Nanobody mutations against Ubiquitin-related modifier 1

The target was Ubiquitin-related modifier 1: MSQDTVEIRVEFGGGTELLLAPPHEKKHTLTIPRTDTAGNETNVSFLIGHIRKNLITEREELFVDGDSVRPGILVLINNGDWELEGEGDYVLQDGDEVVFISTLHGG

The starting nanobody, numbered sequentially along its chain, was: QVQLQESGGGLVQAGGSLRLSCAASGNVDSIFLTGWYRQAPGKEREFVAAITTGGGTVYADSVKGRFTISRDNAKNTVYLQMNSLKPEDTAVYYCASNLGDYWGQGTQVTVSS

Here is the predicted structure of the unmutated complex.
Amino acid sequence: MSQDTVEIRVEFGGGTELLLAPPHEKKHTLTIPRTDTAGNETNVSFLIGHIRKNLITEREELFVDGDSVRPGILVLINNGDWELEGEGDYVLQDGDEVVFISTLHGG
Amino acid sequence: QVQLQESGGGLVQAGGSLRLSCAASGNVDSIFLTGWYRQAPGKEREFVAAITTGGGTVYADSVKGRFTISRDNAKNTVYLQMNSLKPEDTAVYYCASNLGDYWGQGTQVTVSS
């Protein structure tokens, strides 16, 4: 077992699944590095970049905006709104569940 | 600029069916996916289903097996076939392109028992 990784569950919803390769699976188990290349602990901002680079195959601008999620994407960390956990600065823990759902507040 | 126009809503008894349409006009080549969302009084808007221009589909768990999303590329129109309707399906149904870039005006669906 690698000591340098964390295993997390990521779920996509609200149509965001359709940005991924077929069969557009909602639920993913990801193994990601415990630290980034600069030596910082891996956080949700890193995860967003990892998803952009490794999972999204179509129209990434419908998911990301700059270094964060597009406005209208709800992010839940362990069933709580990520605003309560520090948003992109939340350091990922082994076994975490992160949910990305396109919401209805676009427009 | 994309314009979306819903139609097909109405009143139906439980167990019945309706077909909603979402006709797109304007810069339709910019659309990658079209989705249906619904909002009941006093509740948050929720995702129902979506389809890509290539035919990929996803559904909310609450509608799987009862609703079918489809598209007619020649007409730039997306359909939501709603079967086995339940009173809890009562809502205003909205179509939206590209995860909320453009929205239709909404069409009321009312399911009576």

All structures were computed, and each effect came from comparing predicted interfaces, not from measurement.

Leu33Phe in CDR1 with Ile51Pro in CDR2 was predicted to impair binding severely, leaving no reliable pose. Leu33 had rested against target Leu18, which Ile51 only grazed. The ring may have crowded that spot, or proline may have distorted the backbone.

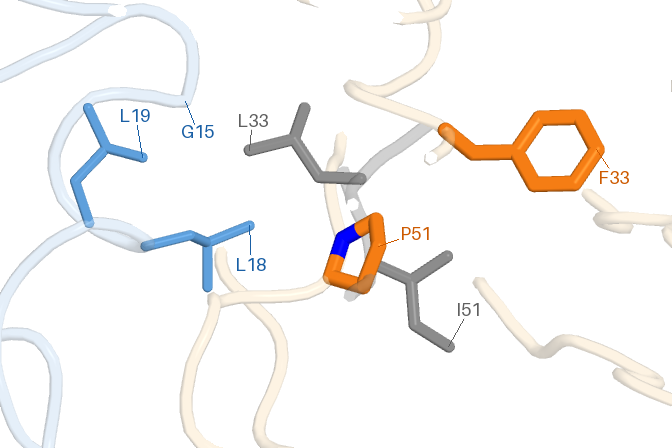
Leu33Phe and Ile51Pro overlaid on the earlier pose near target Leu18 and Leu19, with old side chains gray, new ones orange and target residues blue. In every panel, a dashed line is a polar contact in that particular model; some don't hold up in repeat predictions, and the text doesn't count them.

With Ser30Asn in CDR1, Thr52Tyr in CDR2 and Asn98Lys in CDR3, predicted affinity fell sharply and the complex became uncertain. Ser30 and Asn98 had made backbone hydrogen bonds to target Arg59 and Arg70, respectively, while Thr52 touched target Leu18. Lysine may have been repelled by those arginines.

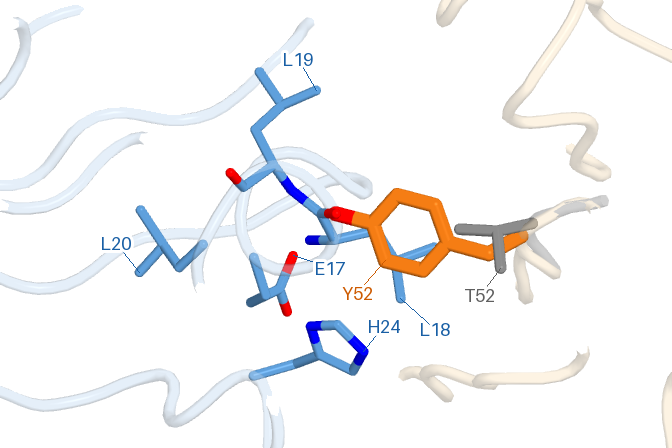
Thr52Tyr on the earlier pose, near target Glu17 and Leu18.

Predicted affinity fell for the Phe32Tyr and Thr52Ser mutant, which docked differently. In CDR1, Phe32 had lain against target Leu19, Glu58 and Arg59; Tyr32 instead met target Leu76 and Asn79. Ser52 traded target Leu18 for a hydrogen bond to Asp81. Both replacements were more polar, perhaps suiting the original leucine patch less well.

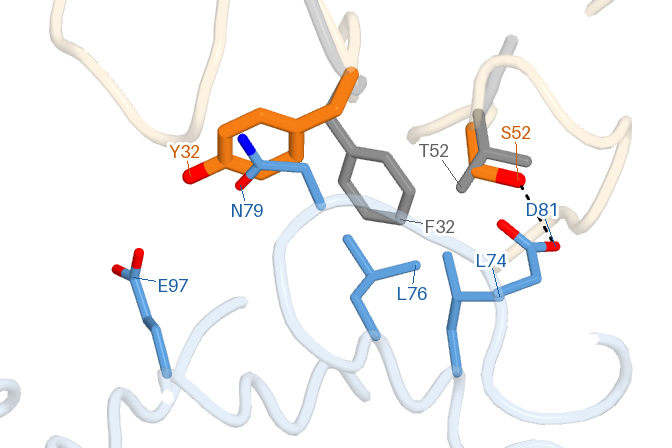
Phe32Tyr and Thr52Ser near target Leu76, Asn79 and Asp81, with the old binder laid onto the new pose.

Combining Phe32Thr, Ile51Leu and the CDR3 mutation Leu99Phe brought a large fall in predicted affinity, with no dependable pose. Threonine removed the ring at 32, while phenylalanine added bulk where Leu99 had fitted against target Gly15, Thr16, Leu62 and Ser102. Either could have disturbed the fit.

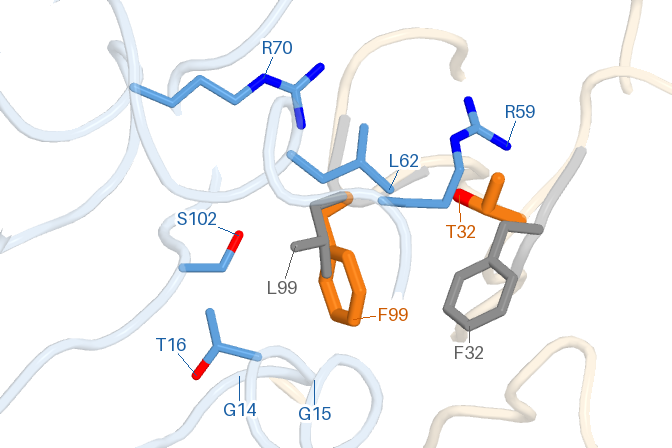
Leu99Phe and Phe32Thr on the earlier pose, near target Thr16, Arg59 and Leu62.

Ser30His, Ala50Gly in CDR2 and Gly100His in CDR3 together were predicted to improve binding, and this mutant became the working design. Gly100 had made no lasting contact. His100 lay against target Arg70, Gly72 and Ile73 and hydrogen-bonded to Ser102 and the Pro71 backbone, as suits a flat, polar ring. The contacts of binder positions 30 and 50 were unchanged, making histidine at 100 the likeliest contributor, though it was not tested alone.

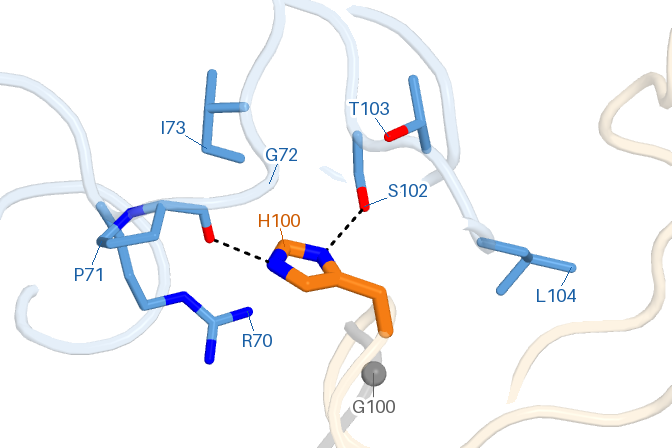
Gly100His among target Arg70, Pro71, Gly72, Ile73 and Ser102.

Predicted affinity dropped steeply with His30Trp, Gly56Thr in CDR2 and His100Gln. Trp30 kept the backbone bond to target Arg59, and Thr56 gained packing on target Leu18 and His24. Gln100 still reached target Pro71 and Gly72 but lost Arg70, Ile73 and Ser102, suggesting that a flexible amide replaced the ring only in part.

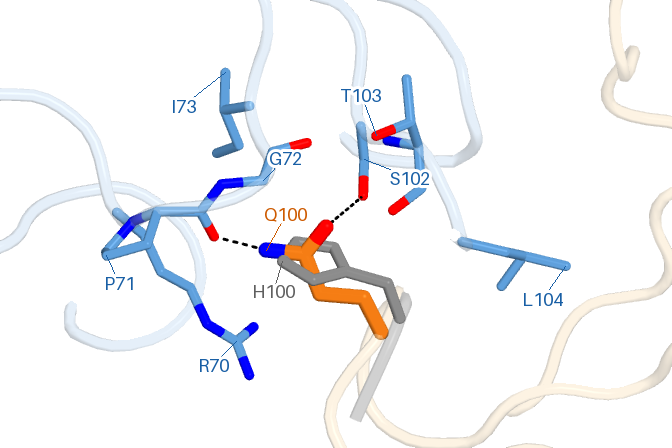
His100Gln near target Arg70, Pro71 and Ser102.

The Leu99Ile and His100Glu mutant was predicted to impair binding greatly. Ile99, branched closer to the backbone, kept only target Thr16. Glu100 touched target Leu104 and retained none of the histidine's contacts, despite a charge that might have suited target Arg70. Shape seemed to matter more here than charge.

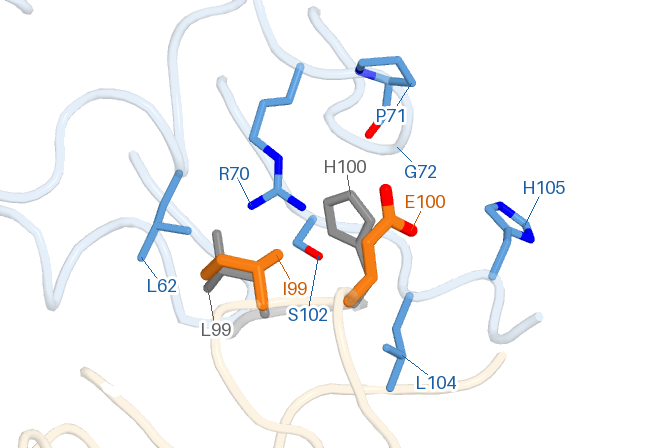
His100Glu and Leu99Ile near target Leu62, Arg70 and Leu104.

Pairing His30Trp with Phe32Arg made predicted affinity fall sharply, and no convincing complex formed in the model. In the working design, Phe32 covered target Leu19, Glu58, Arg59 and Leu62. Since Trp30 had docked in an earlier mutant, suspicion fell on arginine, which put a positive charge near the target's leucines and Arg59.

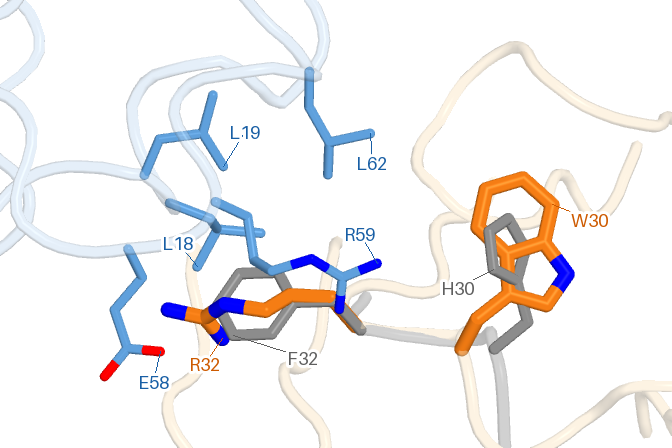
Phe32Arg and His30Trp on the earlier pose, near target Leu19, Glu58 and Arg59.

Thr52Pro, Gly56Lys and Thr57Val, all in CDR2, were predicted to impair binding heavily and left the pose unresolved. Thr52 had contacted target Leu18, whereas the other two only brushed target Leu18 and His24. Adding proline and removing glycine may have reshaped the loop.

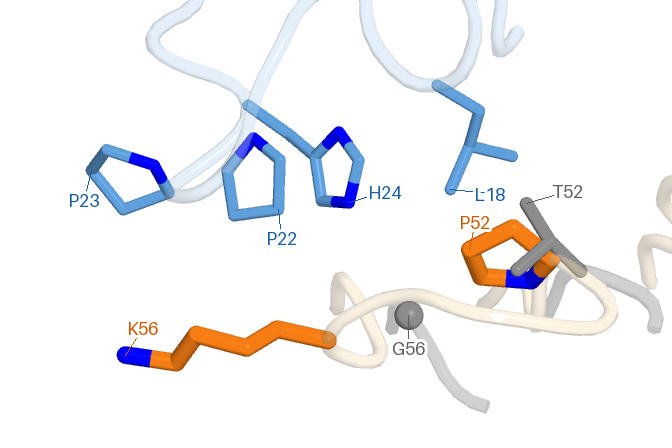
Gly56Lys and Thr52Pro near target Leu18, Pro22 and His24.

For Leu33Met with Gly56Phe, predicted affinity fell far below that of the working design. Both gained contacts, Met33 with target Gly15 and Leu18, and Phe56 with target Pro22 and His24. His30 lost its backbone bond to target Arg59, but the contacts did not explain so large a fall.

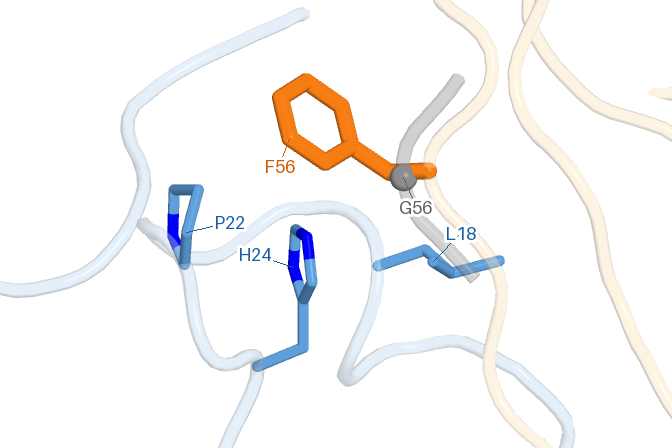
Gly56Phe beside target Leu18, Pro22 and His24.

Predicted affinity rose with the CDR2 pair Thr57Ile and Val58Leu, which was carried into the working design. Ile57 stayed at the interface's edge. Leu58 kept target Glu17 and Leu18 but gave up His24, while binder Leu33 regained packing on target Leu18. Better nonpolar coverage of that leucine may have helped. His30 lost its bond to target Arg59 here too, so that bond appeared dispensable.

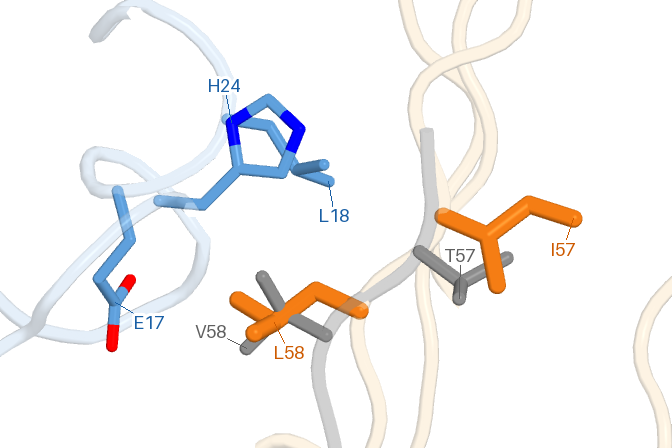
Val58Leu and Thr57Ile near target Glu17, Leu18 and His24.

Leu58Arg with His100Thr was predicted to impair binding substantially. Arg58 kept the leucine's partners and added target His24, including a hydrogen bond to its backbone. The short Thr100, however, hardly reached target Arg70, Pro71 or Ser102, and framework Arg45 lost its hydrogen bond to the target Leu104 backbone. These losses probably outweighed the gain.

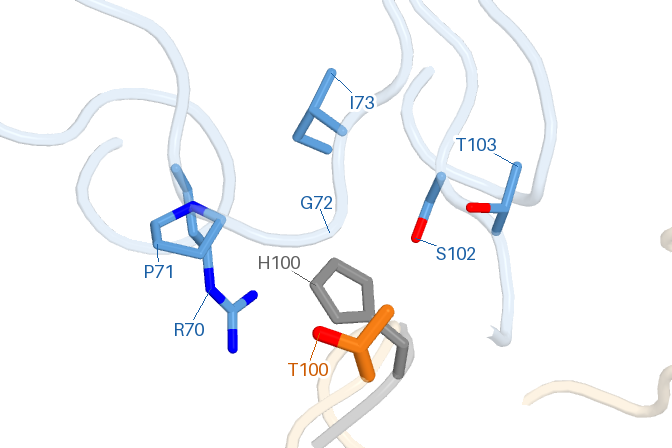
His100Thr near target Arg70, Pro71 and Ser102.

A steep fall in predicted affinity followed Thr52Tyr, Asn98Met and Leu99Glu, with no settled pose. Asn98 and Leu99 had both leaned on target Leu62, where glutamate would have placed a charge against a nonpolar side chain. Tyrosine may also have been too large beside target Leu18.

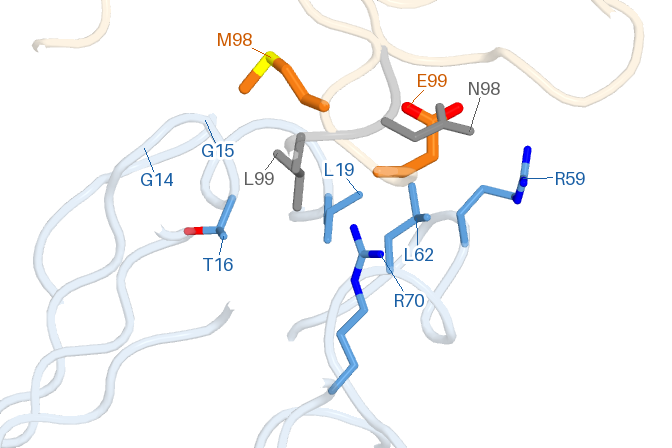
Leu99Glu and Asn98Met on the earlier pose, near target Thr16, Leu62 and Arg70.

The mutant carrying Leu33Val, Gly50Thr and Leu58Ile was predicted to impair binding markedly and could not be placed reliably. All three positions had bordered target Leu18. Valine shortened the reach at 33, threonine added bulk at 50 and isoleucine shifted the branch at 58, possibly spoiling their shared fit.

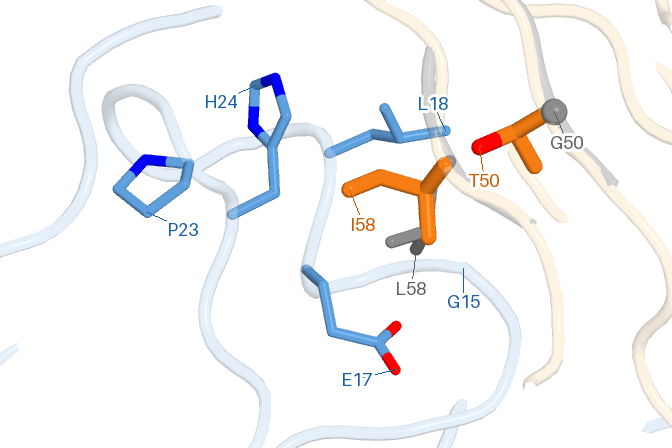
Leu58Ile and Gly50Thr on the earlier pose, near target Glu17 and Leu18.

Under Ile57Val, Asn98Ser and the CDR3 mutation Asp101Trp, predicted affinity fell greatly and docking was uncertain. Tryptophan removed the salt bridge from Asp101 to target Arg70 and introduced a large ring, while serine offered less surface to target Leu62. The cause could not be singled out.

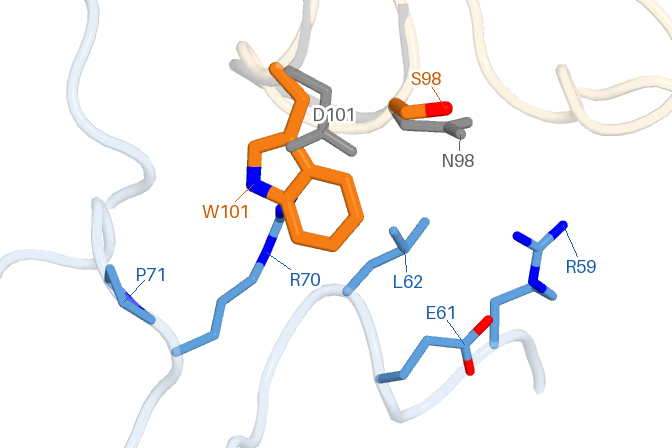
Asp101Trp and Asn98Ser on the earlier pose, near target Leu62 and Arg70.

Ile57Val with Asn98Arg was predicted to impair binding severely, yielding no credible pose. Ile57 had made little contact, so the likelier cause was a long, positive side chain at 98, close to target Leu62, Arg59 and Arg70.

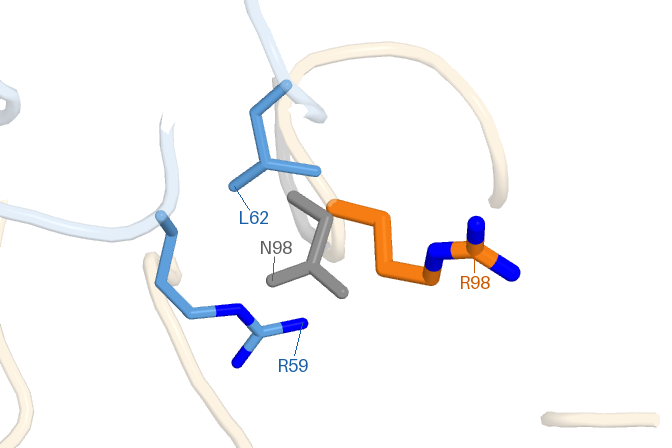
Asn98Arg on the earlier pose, near target Arg59 and Leu62.

With Leu33Ile and Asp101Glu, predicted affinity rose, and both entered the working design. Ile33 touched target Leu19 as well as Leu18, and His30 recovered its backbone bond to target Arg59. Glu101 lost the salt bridge to target Arg70, and binder Leu99 slipped off target Leu62. Fuller packing on the leucine pair may have compensated, though neither mutation was isolated.

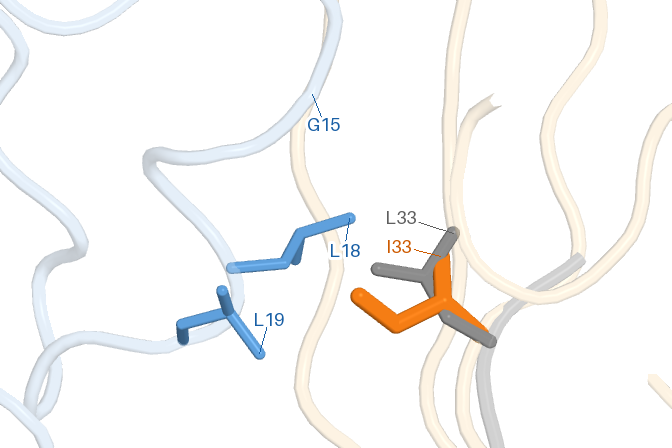
Leu33Ile beside target Gly15, Leu18 and Leu19.

Thr52Ile, Asn98Lys and Leu99Phe sent predicted affinity down sharply, with no trustworthy pose. They altered the contacts with target Leu18, Leu62 and Thr16, respectively. Lysine near the target's arginines and a ring against its Gly15 and Thr16 were both plausible causes.

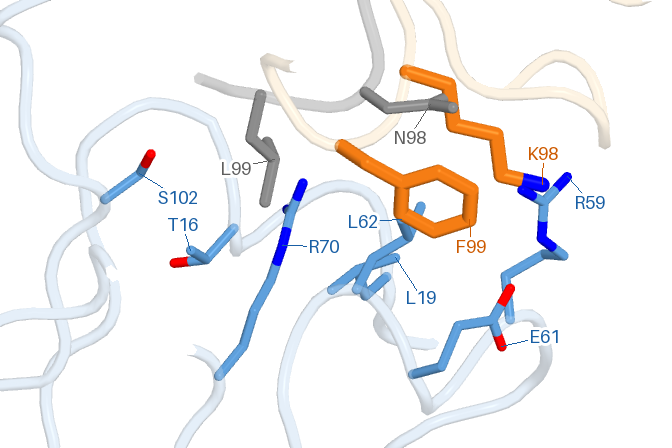
Leu99Phe and Asn98Lys on the earlier pose, near target Thr16, Leu62 and Arg70.

The best design carried Ser30His, Leu33Ile, Ala50Gly, Thr57Ile, Val58Leu, Gly100His and Asp101Glu. Its interface was confidently modelled, and its predicted affinity was far above that of the start.

Its sequence was: QVQLQESGGGLVQAGGSLRLSCAASGNVDHIFITGWYRQAPGKEREFVAGITTGGGILYADSVKGRFTISRDNAKNTVYLQMNSLKPEDTAVYYCASNLHEYWGQGTQVTVSS

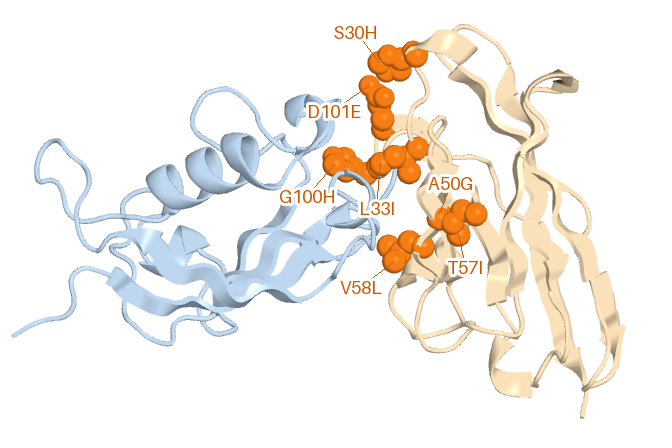
The final complex, with the target pale blue, the binder pale orange and the changed side chains as orange spheres.

The predictions favored close nonpolar packing around target Leu18 and Leu19, supplied by binder Phe32, Ile33 and Leu58, with a compact Thr52 alongside. In CDR3 they favored a small, neutral Asn98 by target Leu62 and Arg70, Leu99 against target Gly15 and Thr16, and the polar ring of His100 between target Pro71 and Ser102. Framework Tyr37, Arg45, Phe47 and Trp103, never mutated, held the target around Gly14 and Leu104.

The salt bridge at binder position 101 was not required. The predictions disfavored mutants that replaced Phe32, Thr52, Asn98, Leu99 or His100, added a side chain at Gly56, put proline in CDR2, or brought positive charge near target Arg59 and Arg70. Because mutations always came in groups, each of these preferences remained an inference.